The target was UPF0179 protein PF1381.

Target sequence: MVITLVGEKLAKPGVEFIYYGPAEPCKSCRLARVCTGNLEPGRRYKIIKVRNMEYPCLLHEGKVRVVEVVEPAIDVIIEPRYAVAGSKITLKFVECDDPEKVDLVRPEGLFEGDVVKILEIIGDIECNGRKYKIAKVIRENTQK

Starting minibinder sequence: NEREREIERFVRNYVPRFIKEGFSPNSPKVLKLRREMEEEAYLLLSHADMREVYRRIYERLKRQ

Predicted complex (target, then binder):
């Protein structure tokens, strides 16, 4: 669980967002440690609690609100031979150029080489004549 | 509605660039363009909003 800031219109439990790293104005913002310092660039976060603190934001001329977030489970397609619920795998994205499947081929919040636990196999999918499994995965904690 | 207006603003602004570069999830140029759009949308759009932006962009590319 991590404390961070999101735009006040996004500050609802269950909402997910991607942290992309600090924009240039955010690097000089007095809130930068809370807003950007607790998150990894490229990771997806899910809001689990909204706190009653809000501040002006230089980036969007609006307000940001303090929230508690976690990394959520993410759906990704994988090779069927690895598709075992409860197992851990090192993630490798499949070769699929179908633009309609981009969110499953390269889901935001995961990178190749991540160790993920397969929580559930939720379906089958076909791309370029090959069959794959849709897995709900969660990134395993890594010490830094 | 404000969410709908933001989604359409991003779609309108980025469709011409995706027409030029394509939409392949494996293209380095497309990935760079997606990152640029995503950085602009940070703190404004949720992940679900961004997925809707991408869906609308793809639909417009199909009409090309």
């Amino acid at each position: 669980m991590v404390i961070t800031l999101v735009g006040e219109k996004l500050a609802k439990p269950g909402v997910e967002f991607i942290y992309y790293g600090p924009a240039e104005p955010c690097k000089s913002c007095r809130l930068a440690r809370v807003c950007t310092g607790n998150l990894e660039p490229g990771r997806r976060y899910k809001i689990i609690k909204v706190r009653n603190m809000e501040y002006p934001c230089l980036l969007h001329e609006g307000k940001v609100r303090v929230v508690e977030v976690v990394e959520p489970a993410i759906d990704v397609i994988i090779e069927p031979r690895y598709a075992v619920a409860g197992s851990k795998i090192t993630l490798k994205f499949v070769e699929c150029d179908d633009p309609e499947k981009v969110d499953l081929v390269r889901p935001e919040g995961l990178f190749e080489g991540d160790v993920v636990k397969i929580l559930e196999i939720i379906g089958d999918i076909e791309c370029n004549g090959r069959k794959y499994k849709i897995a709900k995965v969660i990134r395993e904690n890594t010490q830094k | 509605n404000e969410r709908e207006r933001e989604i359409e603003r991003f779609v309108r602004n980025y469709v011409p660039r995706f027409i030029k570069e394509g939409f392949s999830p494996n293209s380095p140029k497309v990935l760079k363009l997606r990152r640029e759009m995503e950085e602009e949308a940070y703190l404004l759009l949720s992940h679900a909003d961004m997925r809707e932006v991408y869906r609308r962009i793809y639909e417009r590319l199909k009409r090309q």

All complexes described here were modeled, and all binding outcomes were predicted from those models rather than measured.

Compared with the starting design, which was the first baseline, the binder carrying E2->I showed a loss of predicted affinity. The mutation replaced an acidic side chain at the start of helix 1 with a branched hydrophobic one. Neither binder could be placed reliably on the target, so contacts did not explain the loss, and E2 was kept.

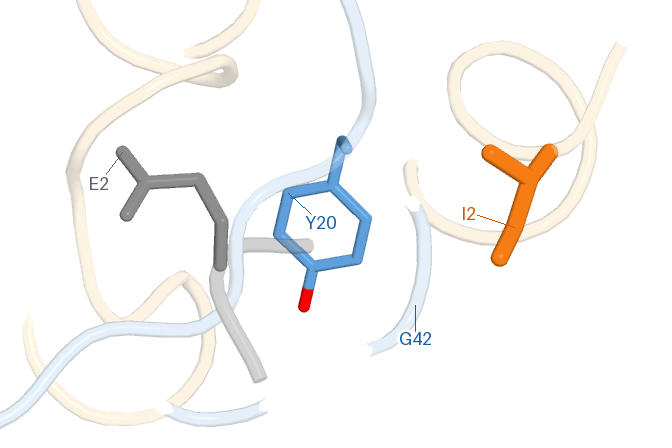
Binder mutation E2->I with target Y20 and G42, the old binder overlaid on the new pose (old side chain gray, new side chain orange, target residues blue). In every panel, a dashed line is a polar contact in that particular model; the discussion ignores those that don't recur across predictions.

Predicted affinity following E40->S was essentially unchanged. Exchanging this helix 2 glutamate for a small, neutral serine left the binding mode as uncertain as before, and the mutation was not retained.

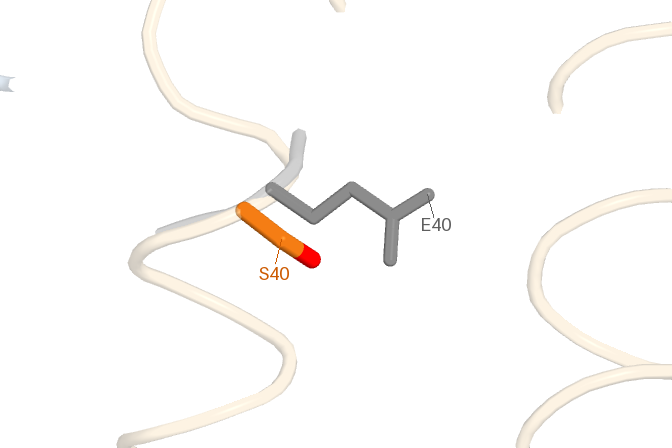
Binder mutation E40->S, with no target residue near enough to be drawn.

With S46->V, predicted binding went down. Valine put a nonpolar, conformationally more restricted residue into the loop before helix 3. Without a dependable pose for either binder, the loss could not be traced to the interface, and S46 stayed.

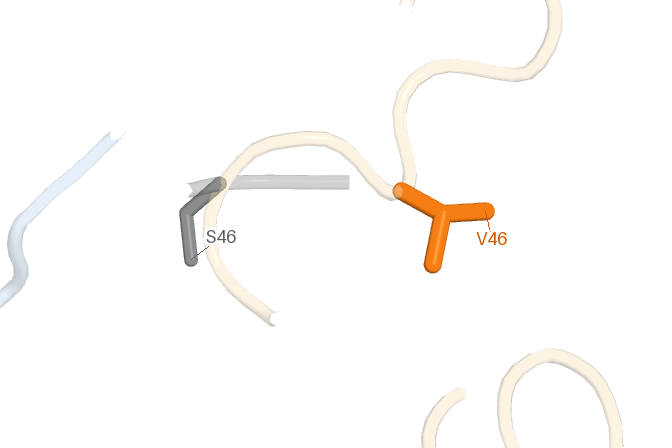
Binder mutation S46->V, with the old binder overlaid on the new pose and no target residue near enough to be drawn.

The H47->E variant was expected to bind more weakly than the baseline. It placed a negative charge at the start of helix 3, but the binder's position on the target was unresolved both before and after, so no particular contact could be blamed. The variant was dropped.

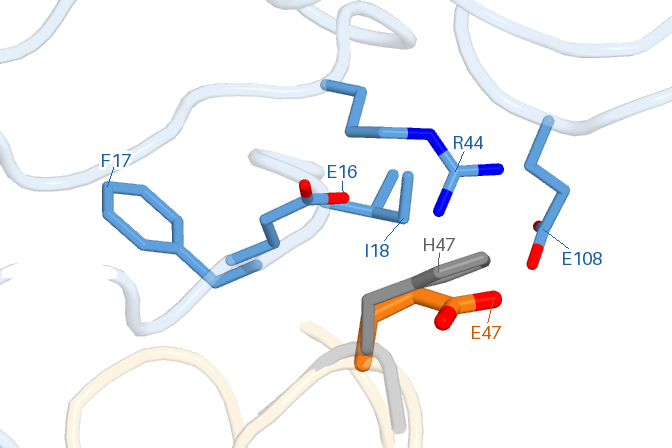
Binder mutation H47->E with target E16, F17, I18, R44 and E108.

Relative to the baseline, the binder carrying E2->D showed no appreciable change in predicted affinity. Aspartate preserved the negative charge in helix 1 on a shorter side chain. The complex remained poorly defined, and the starting design continued as the baseline.

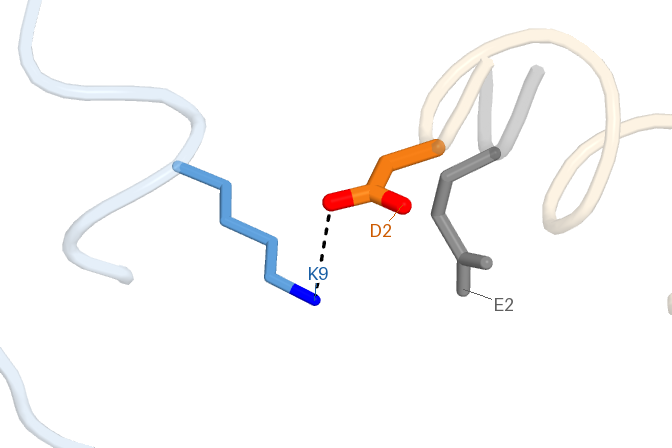
Binder mutation E2->D with target K9.

Computed affinity following H47->L turned out far higher. Whereas the histidine-bearing binder had no reliable placement, this variant adopted a defined pose. At the start of helix 3, binder L47 formed a backbone-to-backbone hydrogen bond with target strand residue E16 and nestled against target E16, I18, R44 and E108.

A medium-sized aliphatic side chain probably suited the surface formed by target I18 and the hydrocarbon portions of its charged neighbors, where histidine or glutamate would be costlier to bury. The hydrogen bond needed no particular side chain, but a good fit may have helped align it. H47->L was carried forward in the new baseline.

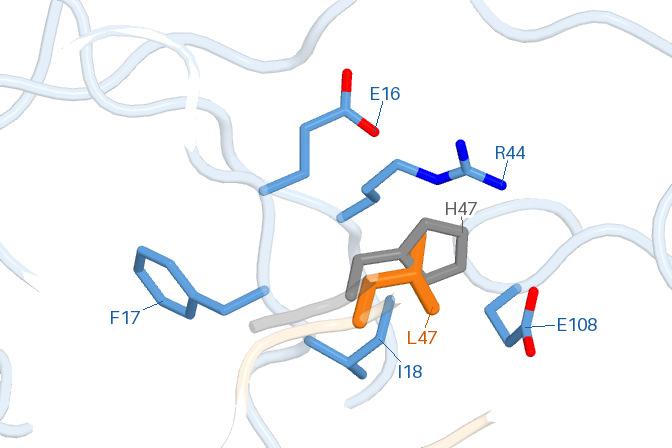
Binder mutation H47->L with target E16, F17, I18, R44 and E108.

With E38->F/Y42->R, both in helix 2, predicted binding went up. Binder E38 had rested against target Y20, whereas F38 lay against target E108. Binder Y42 had contacted target Y19 and formed hydrogen bonds to the backbone of target C35 and, through its own backbone, to target H60. Its replacement, R42, leaned on target Y20 instead.

The pose also shifted. Binder L43 lost a backbone hydrogen bond with target G7 and its contact with target C35, and binder L44 left target H60. In exchange, binder loop residue F23 reached target P99, and binder P25 reached target D97 and D98. Engagement of this target loop may have outweighed the lost hydrogen bonds, although neither mutation could be credited alone. Both entered the baseline.

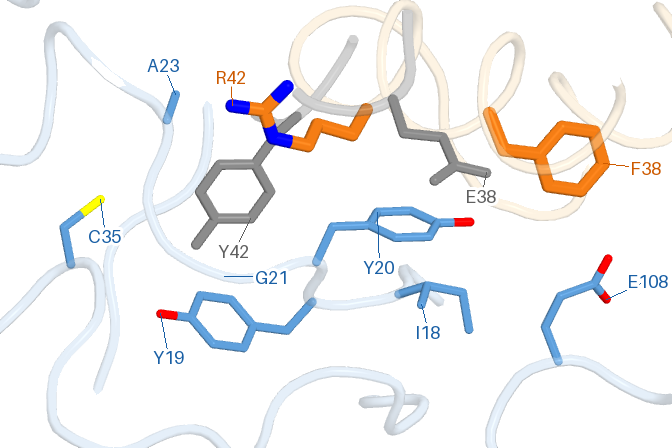
Binder mutations E38->F/Y42->R with target I18, Y19, Y20, G21, A23, C35 and E108.

The P25->A variant was expected to bind about as tightly as the baseline. In the binder loop, P25 had packed against target D97, D98, P99 and V102. Alanine gave up the D98 and P99 contacts but kept the others, along with a hydrogen bond from its backbone to target R106. It also added a backbone-to-backbone hydrogen bond with target D97, against which binder N26 now settled. These gains plausibly offset the loss of the proline ring, and the baseline kept P25.

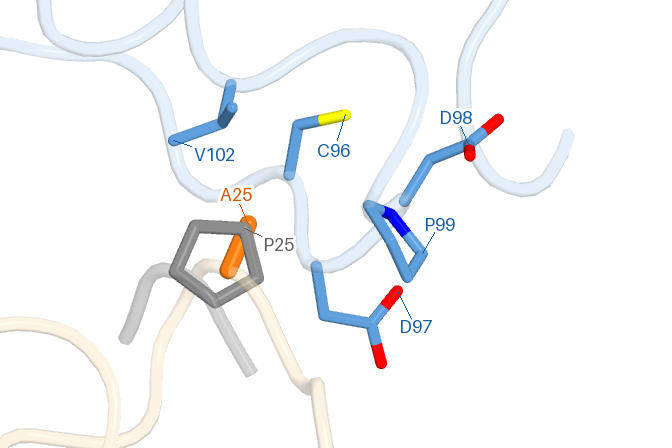
Binder mutation P25->A with target C96, D97, D98, P99 and V102.

Against the baseline, the binder carrying S24->N showed essentially no change in modeled affinity. Both serine and asparagine at this loop position only grazed target D97, so swapping one small polar residue for another apparently mattered little. The mutation was not adopted.

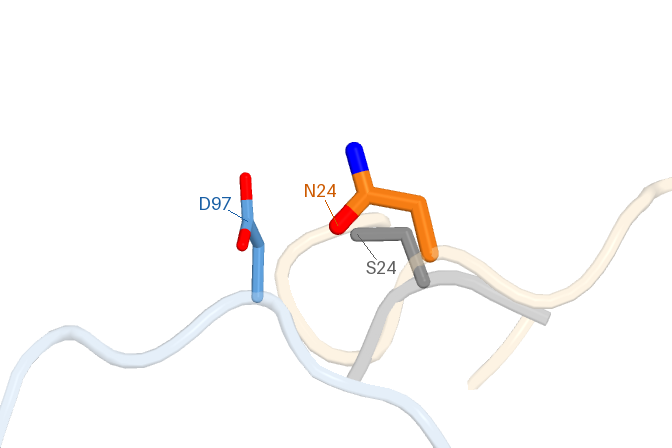
Binder mutation S24->N with target D97.

Predicted affinity following F23->Y/L44->F was far lower. In the binder loop, F23 had rested on target P99, but Y23 found no lasting partner. Nearby binder P25 also lost its contacts with target D98 and V102 and its backbone hydrogen bond to target R106. In helix 2, L44 had only brushed target L10, while F44 lay against target H60.

The tyrosine hydroxyl may have been poorly suited to a nonpolar contact, or the larger residue at position 44 may have tilted the binder away from the target loop. The paired mutations could not distinguish these explanations, and both were discarded.

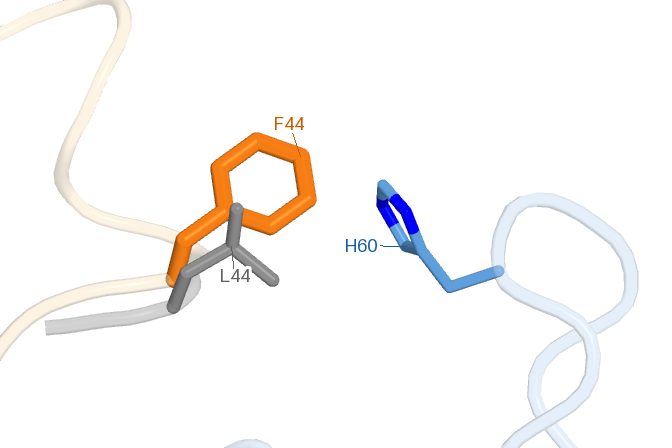
Binder mutation L44->F with target H60.

With N26->G/L31->F, predicted binding fell sharply. Binder loop residue N26 had made glancing contact with target E95, C96, D97 and R106, and L31 in helix 2 had packed against target R106. Neither replacement held a steady contact. Farther along helix 2, binder R42 lost target Y20 and binder L43 lost target L59, suggesting a wider disturbance. A more flexible loop, an ill-fitting aromatic ring or both could have been responsible, and neither mutation was kept.

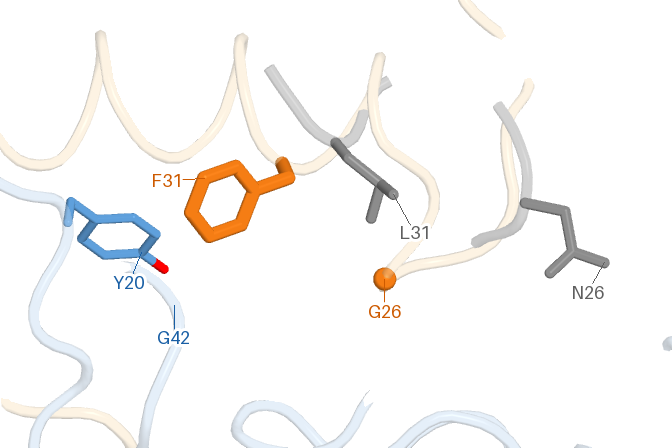
Binder mutations N26->G/L31->F with target Y20 and G42, the old binder overlaid on the new pose.

The L47->W variant was expected to bind more weakly than the baseline. Tryptophan retained leucine's backbone hydrogen bond with target E16 and its contacts with target E16, I18, R44 and E108. One turn along helix 3, however, binder R51 lost its salt bridges to target D103 and E108, as well as a close approach to the like-charged target R44. The bulky indole probably displaced R51, at a cost greater than any relief from repulsion. L47 was retained.

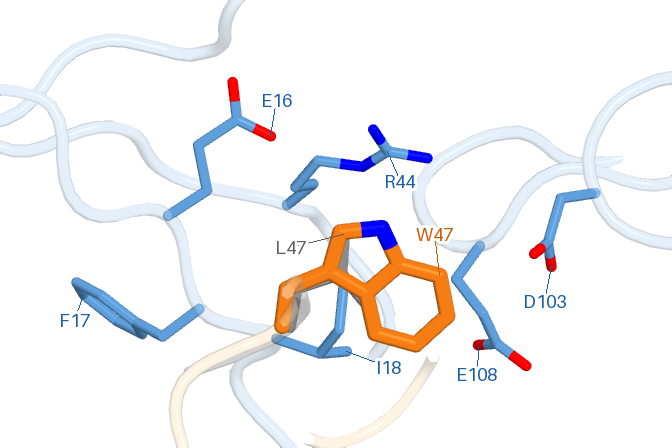
Binder mutation L47->W with target E16, F17, I18, R44, D103 and E108.

Compared with the baseline, the binder carrying E39->A/L47->F showed a large loss of predicted affinity. In helix 2, A39 still touched target Y20, as E39 had. Binder F47 preserved leucine's contacts, and binder L43 gained one with target V6. Binder R51 again moved away from target R44 and lost its salt bridge to target E108, consistent with crowding by an aromatic ring at position 47. The contacts did not fully explain the size of the loss, to which the shorter side chain at position 39 may have contributed. The variant was dropped.

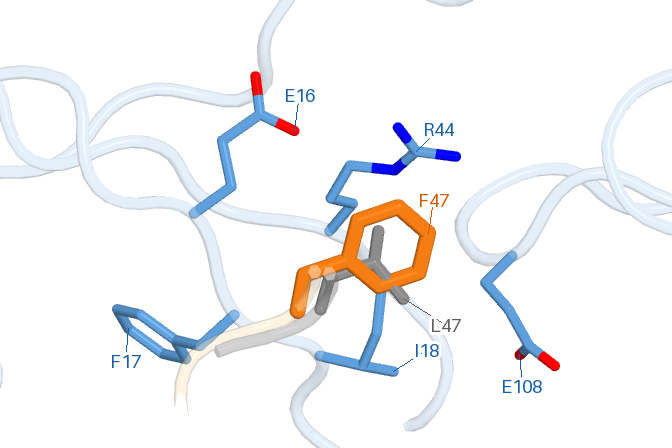
Binder mutation L47->F with target E16, F17, I18, R44 and E108.

Modeled affinity following F23->M turned out higher. Both side chains at this binder loop position rested on target P99, so no new partner accounted for the gain. Flexible, nonpolar methionine may have fitted around the proline ring better than a rigid aromatic group. F23->M joined the baseline.

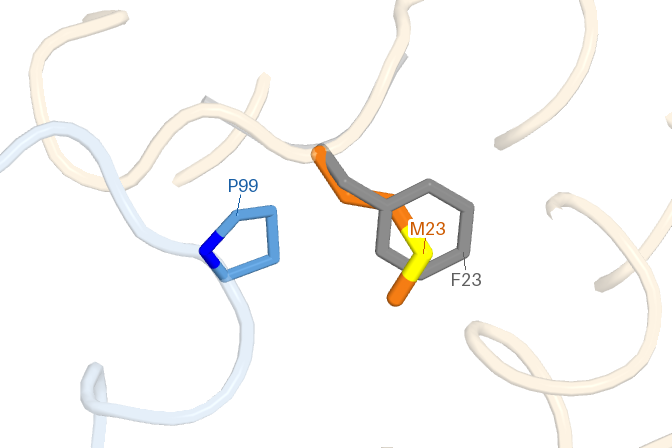
Binder mutation F23->M with target P99.

With R42->P/Y58->K, predicted binding dropped steeply. Binder R42 had lain against target Y20, whereas P42 made no persistent contact. In helix 3, Y58 had packed against target P99 and E100. Lysine kept the P99 contact, hydrogen-bonded to that residue's backbone and formed a salt bridge with E100. Because these interactions looked favorable and proline tends to disrupt helices, the change in helix 2 was the likelier cause, although it was not tested alone. Neither mutation was retained.

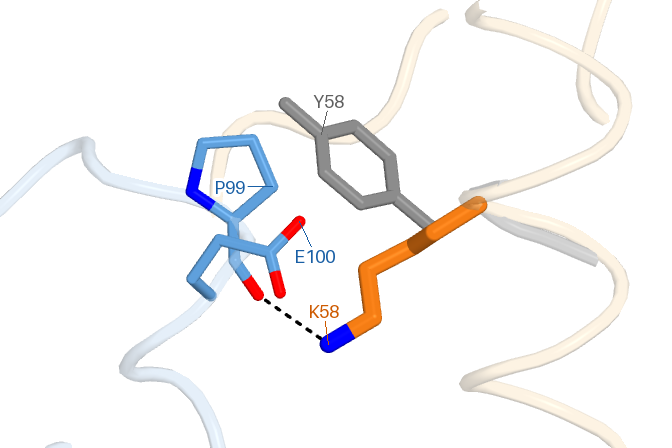
Binder mutation Y58->K with target P99 and E100.

The E2->Q variant was expected to bind about as tightly as the baseline. Binder E2 in helix 1 had formed a salt bridge with target K9, which neutral glutamine only skimmed. The charge pair evidently contributed little, as is common for solvent-exposed salt bridges, and E2 stayed.

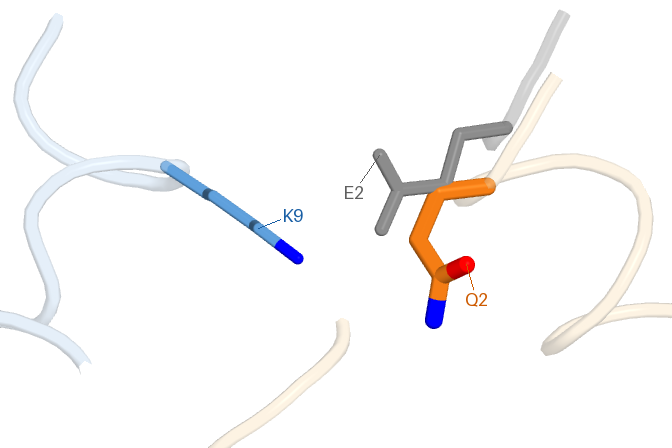
Binder mutation E2->Q with target K9.

The best design overall carried F23->M/E38->F/Y42->R/H47->L. It was predicted to bind far better than the starting design, and its interface was modeled with confidence.

Final sequence: NEREREIERFVRNYVPRFIKEGMSPNSPKVLKLRREMFEEARLLLSLADMREVYRRIYERLKRQ

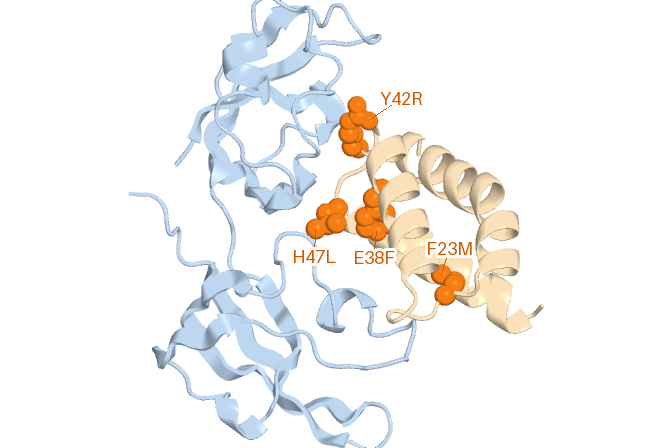
The final complex, with the target pale blue, the binder pale orange and the side chains that differ from the starting design shown as orange spheres.

Taken together, the predictions favored a binder spanning the target strand at E16 and I18, the neighboring Y20, and the largely acidic stretch from D97 to E108. The clearest preference was for leucine at binder position 47, seated among target E16, I18, R44 and E108 with its backbone bonded to E16. At binder position 23, flexible, nonpolar methionine was preferred to phenylalanine against target P99. Aromatic F38 and long-chained R42 in the binder were favored as a pair, lying against target E108 and Y20, respectively.

In the final model, binder R34 and R51 supplied positive charges to target D103 and E108, binder P25 and L31 engaged target R106, and binder Y54 and Y58 covered target V102 and P99, respectively. Of these, only P25 was mutated alone, and it tolerated alanine. Conservative polar substitutions at binder positions 2 and 24 likewise made little predicted difference.

The predictions disfavored histidine or glutamate at binder position 47, as well as aromatic residues there, which coincided with weakened charge pairing by R51. E2->I and S46->V were also unfavorable in the starting design, for unresolved reasons. Evidence from paired mutations, which was less certain, argued against proline within helix 2 and against changes that pulled the binder loop at positions 23 to 26 away from the target loop around D97 and P99.